Shaping a minibinder for a bacterial zinc ribbon protein

How does a small protein grip a surface where oily and charged side chains lie side by side? Covering the oily ones is usually rewarding, but pulling water away from a charge is costly unless a suitable partner replaces it. That is the problem at this site on a bacterial zinc ribbon domain-containing protein.

The target sequence, which may be one domain of the protein: MELYAYTYVGPEEIRRSVASFPAGTPITSAGGLEAWLSAHPDSLAEGSTYVVDLQGRLRLAPRRSEHVACAGGEEVLAAGEIRFQRTGTSLSVEEVSNQSTGYCPDTDCWAAVALALGRAGVTAPQGFTHAVIFRRCDRCGERNLVKEGWFVCVFCDADLPAGWNLAPRRRIQTGS

The starting binder, 80 residues long: MVEILKILSKGNVRAILIKSNGRKIQLTIYATEEPIYVDVFSKELSNGKLTDEEVEFIYEQALLLADELGFSADKVKLIF

Every structure and outcome here is a computed prediction, and none comes from an experiment. Each step makes one or more changes to the current lead, the best binder so far.

Could K24→I give the binder a tighter hold on the target? No, the predicted hold stays similar. Lysine and isoleucine both only graze the target's F155 from the binder's third strand, so the oilier side chain seems to find little to cover. The starting design remains the current lead.

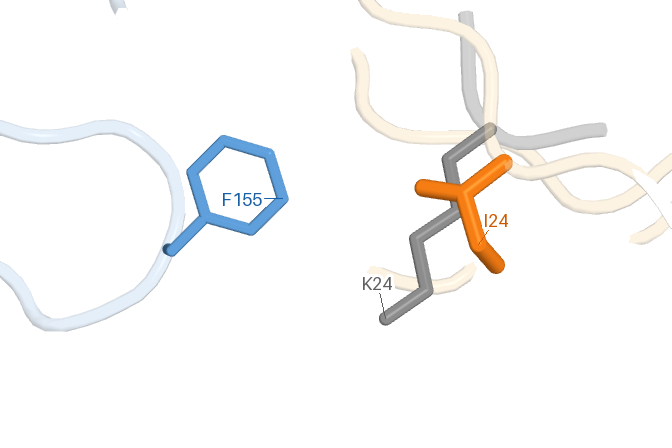
K24→I beside the target's F155, with the old side chain gray, the new one orange and target residues blue. The close-ups each come from a single predicted structure, whose polar contacts are dashed; some don't hold up in repeat predictions, and the text doesn't count them.

Is the L8→Y + V40→H + K43→E + I79→Y variant an improvement over the current lead? No, it is predicted to bind less well. The binder's Y8 adds a hydrogen bond to target D157, but H40 loses a backbone hydrogen bond to target Q99, and Y79 gives up packing against target Q99 and H130. Binder E43 pairs with the target's R143 while facing a like charge in E142, the lysine's former partner. The losses may outweigh the gains.

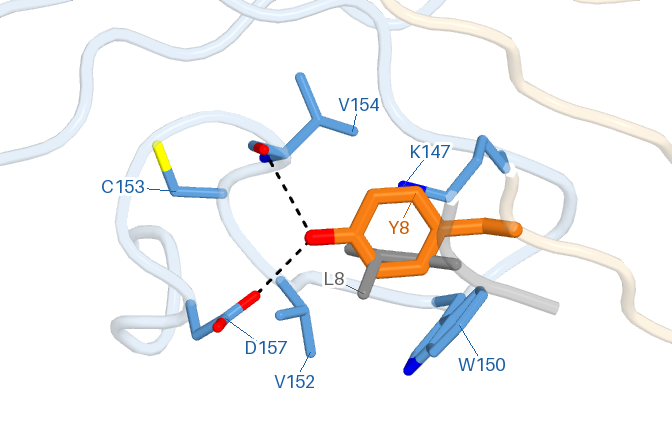
L8→Y among the target's W150, V152, V154 and D157.

How is binding affected by K10→G + D39→P + K77→L + F80→K? Very negatively, by prediction. The variant has no reliable placement on the target. In the current lead, K10 rests on target W150, while D39 and K77 form salt bridges with target K147 and E95. Losing these could matter, as could putting glycine and proline into strands, which both tend to destabilize.

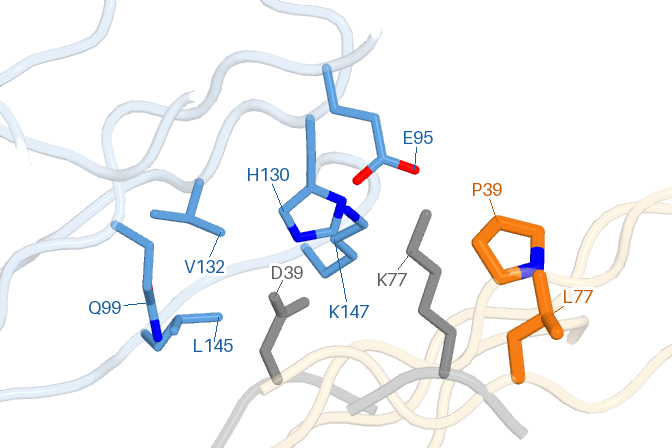
D39→P and K77→L, laid onto the earlier design's pose, near the target's E95, H130 and K147.

Could K10→W + A15→Y + Y30→W + S46→W tighten the hold? No, the computed hold is far looser, and no trustworthy bound arrangement emerges. Every change adds bulk, including where binder Y30 lies against target K147 and E148 and where binder S46 hydrogen-bonds to target E66. Crowding is a plausible cause.

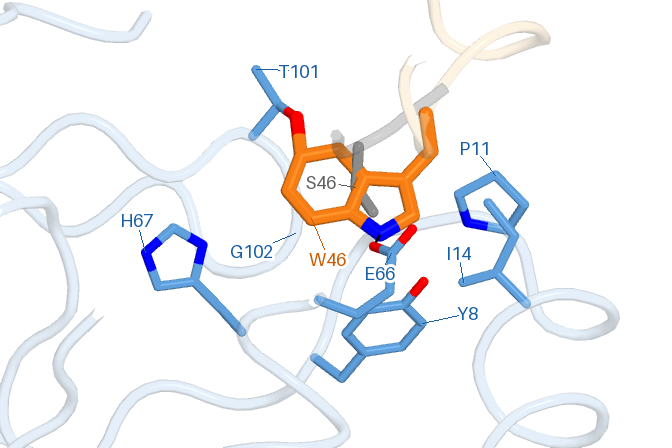
S46→W with the target's P11, I14, E66 and H67.

Does L17→R + E44→N + N47→Y + F80→Y improve on the current lead? No, it is a large predicted setback, with the binder's position left uncertain. Arginine brings a charge to where binder L17 meets the target's oily V154 and F155, and tyrosine replaces an asparagine that hydrogen-bonds to the backbone of target R64 and S65. Either could hurt, but neither is tested alone.

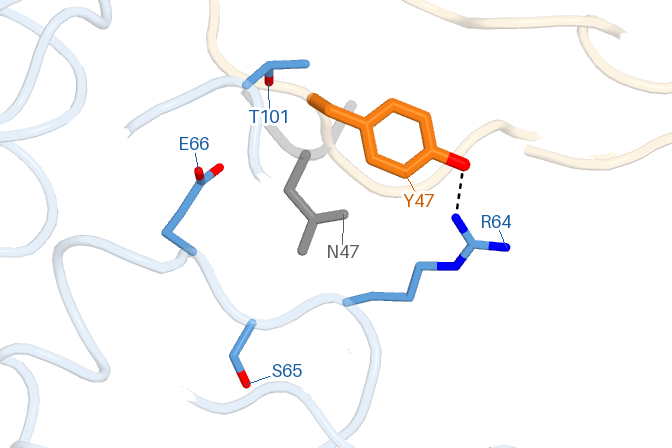
N47→Y beside the target's R64, S65 and E66.

What does D39→Y do to binding? It strengthens predicted binding greatly. On the binder's fourth strand, aspartate hydrogen-bonds to target H130 and forms a salt bridge with target K147. Tyrosine instead lies against the target's V132, L145 and K147, with a hydrogen bond to that lysine. A broad ring probably suits this patch because much of it, including the stem of the lysine, is hydrocarbon. This variant becomes the current lead.

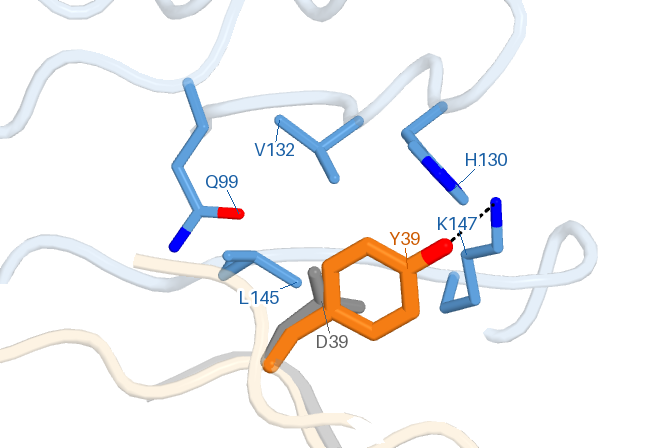
D39→Y among the target's H130, V132, L145 and K147.

Could Y30→L give a tighter hold? Yes, the modelled hold is tighter, and the change is kept. Tyrosine on the third strand touches target K147 and E148, whereas leucine touches only E148. Nearby, binder T28 now meets K147, and binder Y39 moves its hydrogen bond from K147 to target H130. The smaller side chain may let its neighbors settle more comfortably.

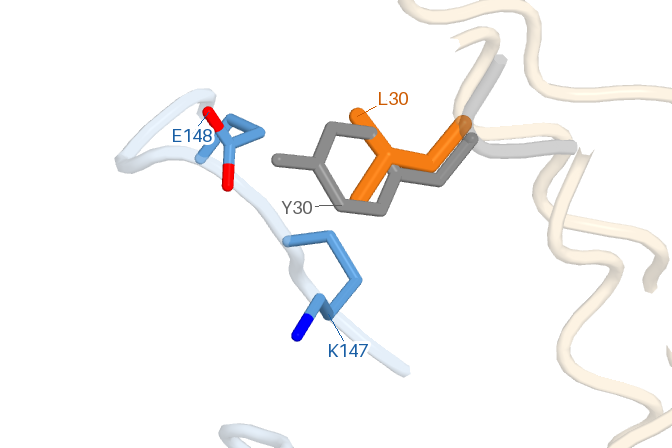
Y30→L next to the target's K147 and E148.

Is Y37→P an improvement over the current lead? No, it is predicted to be far worse. Binder Y37 leans on target H130, and proline makes no lasting contact. Farther away, binder K6 and L8 also lose some packing. Proline lacks the backbone NH used in strand pairing, so a distorted fourth strand may be the main trouble.

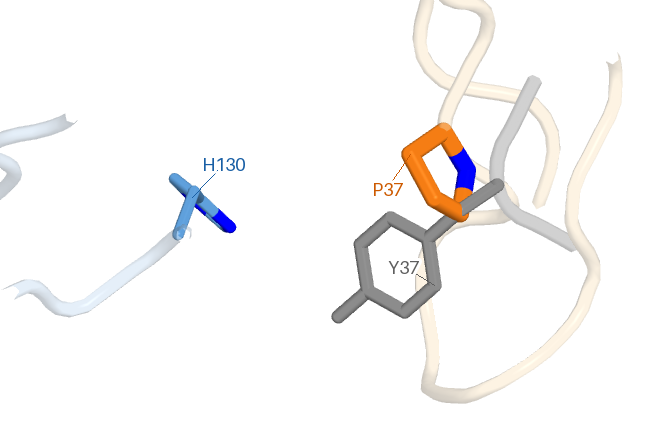
Y37→P near the target's H130.

How does binding respond to Q26→K + Y37→R + F41→W + S42→D? Very badly in the prediction, which yields no dependable complex. In the current lead, Q26 hydrogen-bonds to the backbone of target R143 and L145, and F41 nestles among the target's T101, C104, F134, R143, N144 and L145. Lysine cannot mimic glutamine's amide, and tryptophan may overfill that pocket, though the blame cannot be divided up.

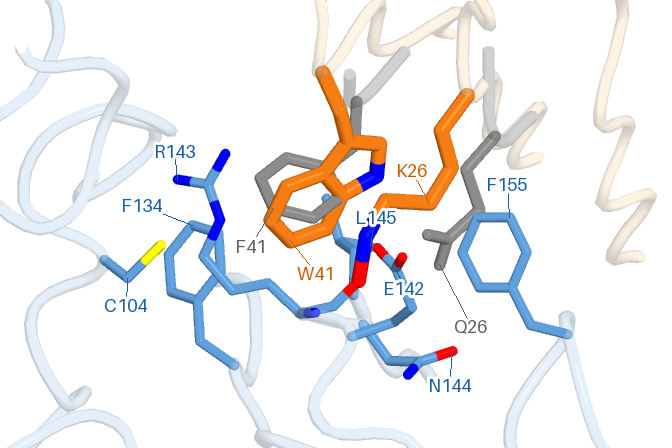
F41→W and Q26→K with the target's C104, F134, R143 and L145.

Could A15→L + K43→N + Y59→K + F80→S strengthen the grip? Yes, a firmer grip is predicted, and all four changes are carried forward. Binder L15 reaches target W150, where alanine touches target V154. Binder N43 trades the lysine's salt bridge with target E142 for hydrogen bonds to E142 and neighboring R143, including its backbone. Binder S80 hydrogen-bonds to target R63, which phenylalanine only brushes, while position 59 stays off the interface. The new contacts plausibly help, but no single change can claim the gain.

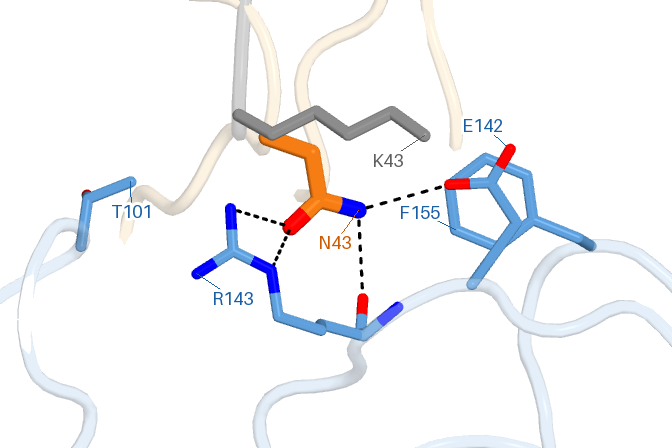
K43→N beside the target's E142 and R143.

Is N47→S better than the current lead? No, its predicted binding is on par, so asparagine stays. The serine in this binder loop keeps the backbone hydrogen bond to target E66 and adds contacts along the target's R64, S65 and E66. The contacts alone do not explain why this brings no benefit.

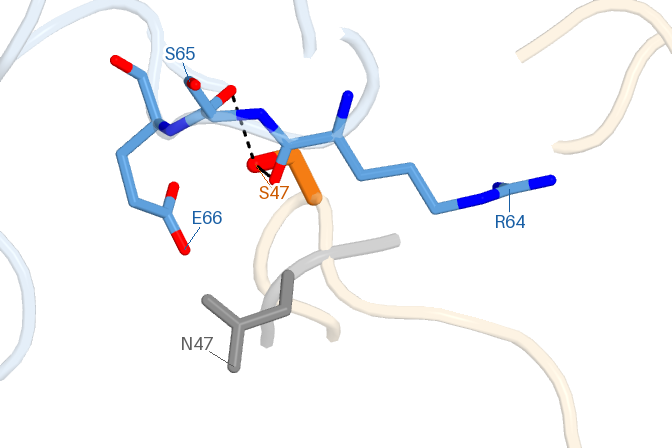
N47→S alongside the target's R64, S65 and E66.

How is binding affected by Y37→R alone? It isn't, really, according to the prediction, and the change is dropped. Arginine loses the tyrosine's packing against target H130, so that contact looks dispensable. This supports the idea that proline's problem here is its backbone.

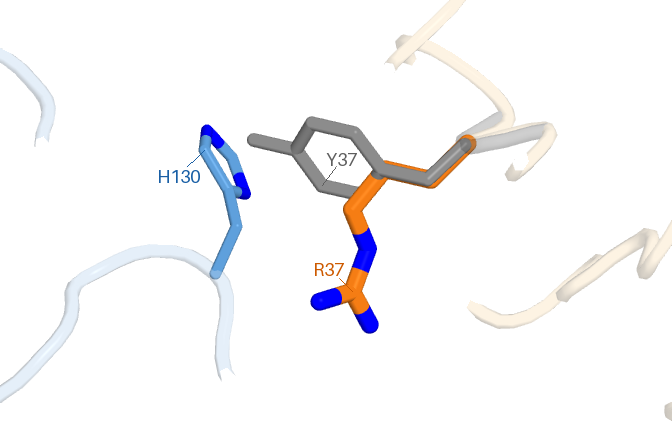
Y37→R near the target's H130.

Could G48→D tighten the hold? No, the expected hold is much the same, and glycine stays. An acid might pair with the target's nearby R64, but aspartate, like glycine, only skims it from the binder's loop.

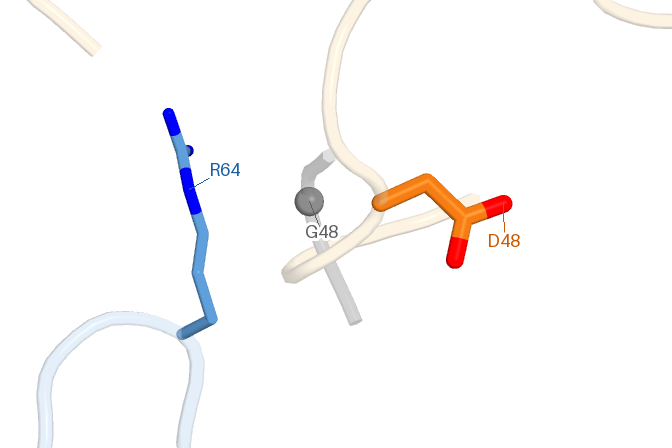
G48→D near the target's R64.

Does Y39→F improve on the current lead? No, the two are level in predicted binding, and tyrosine is retained. Phenylalanine loses the hydrogen bond and packing with target H130 but still covers the target's V132, L145 and K147. That suggests the ring matters more than the hydroxyl.

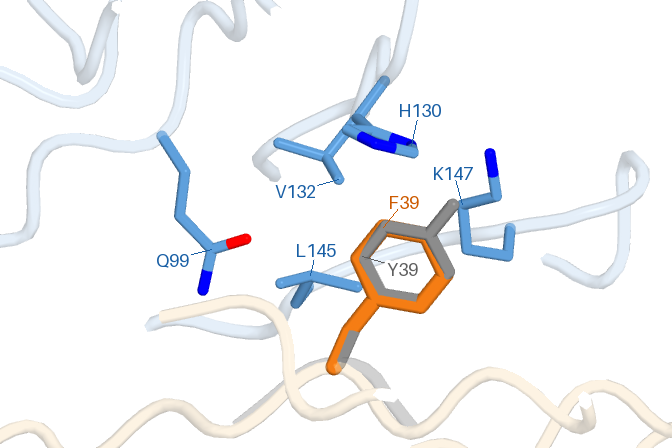
Y39→F among the target's H130, V132, L145 and K147.

What happens to binding with N43→Y + L45→H + S46→R + N47→G? Very little is predicted to happen, so the current lead stands. Binder Y43 keeps a hydrogen bond to the backbone of target R143 and reaches target F155. Binder R46 and G47 let go of target I14 and E66, and binder H45 hardly engages. Either gains offset losses, or this loop contributes little.

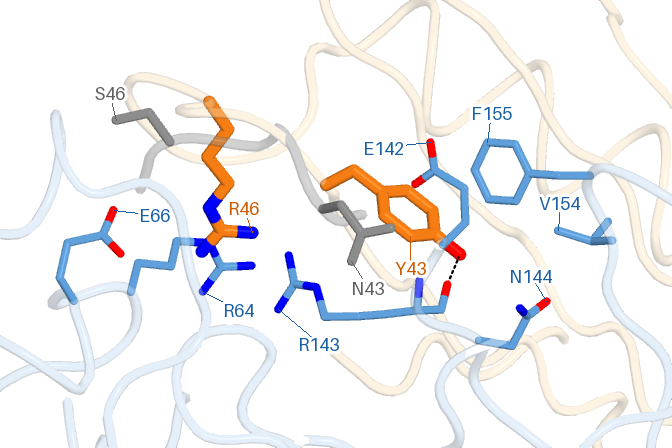
N43→Y and S46→R with the target's E66, E142, R143 and F155.

Could G48→E give the binder a firmer hold? No, the computed hold stays similar, and the change is not kept. Despite its longer reach, glutamate finds no steady partner, not even the target's R64, which glycine grazes.

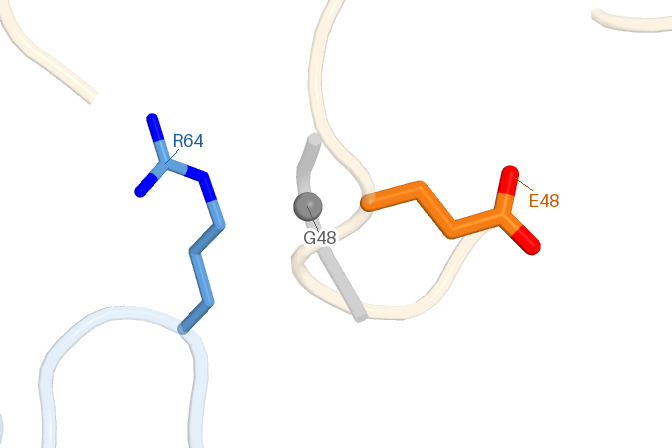
G48→E near the target's R64.

Is K6→S + K10→G + L15→A + K49→L an improvement? No, predicted binding falls sharply, and the binder cannot be placed with confidence. The changes remove binder K6's salt bridge with target D157, cut back the K10 and L15 side chains that rest on target W150, and replace the lysine lying against target R64. Uncovering W150 may contribute, but this step cannot separate the causes.

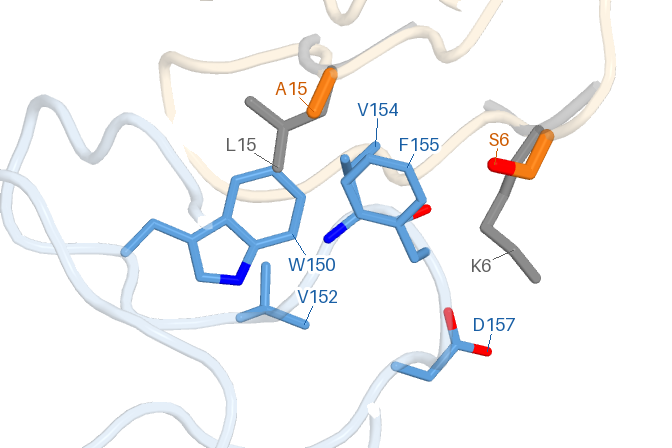
L15→A and K6→S, laid onto the earlier design's pose, near the target's W150, V154 and D157.

The best design overall carries A15→L + Y30→L + D39→Y + K43→N + Y59→K + F80→S. It is predicted to bind far better than the start, with a confidently modelled interface.

Its sequence: MVEILKILSKGNVRLILIKSNGRKIQLTILATEEPIYVYVFSNELSNGKLTDEEVEFIKEQALLLADELGFSADKVKLIS

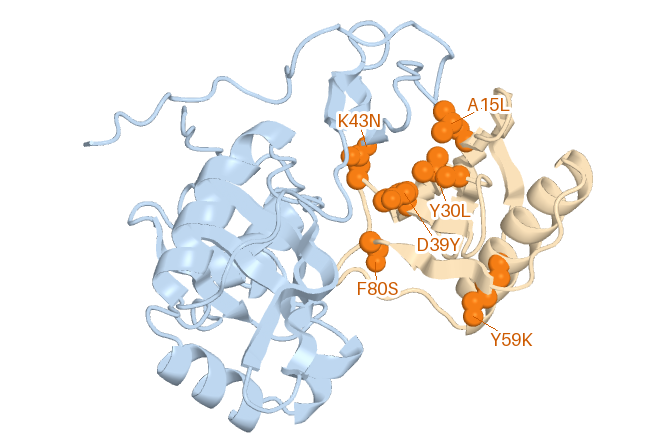
The final complex, with the target pale blue, the binder pale orange and side chains that differ from the start as orange spheres.

For this target, the predictions favor an intact binder sheet that lays nonpolar side chains over the site's oily patches. The clearest preference is an aromatic ring, tyrosine or phenylalanine, at binder position 39 against target V132, L145 and K147. Leucine is favored over tyrosine at binder position 30. Binder F41 occupies the pocket by target C104 and F134, while binder L8, K10, V13, L15 and L17 cover the target's W150, V152, V154 and F155, though their individual worth is untested.

Around this core, the favored design supplies polar partners: binder Q26 and N43 for the target backbone around R143, binder S80 for target R63, and binder K6 and K77 for target D157 and E95. Acids at binder position 48 and extra loop contacts at 47 bring no predicted gain. The predictions argue against proline in the binder's fourth strand. More tentatively, because those changes come in groups, they also argue against crowding the interface with large rings, putting charge on its oily patches, or stripping away the side chains that cover the target's W150.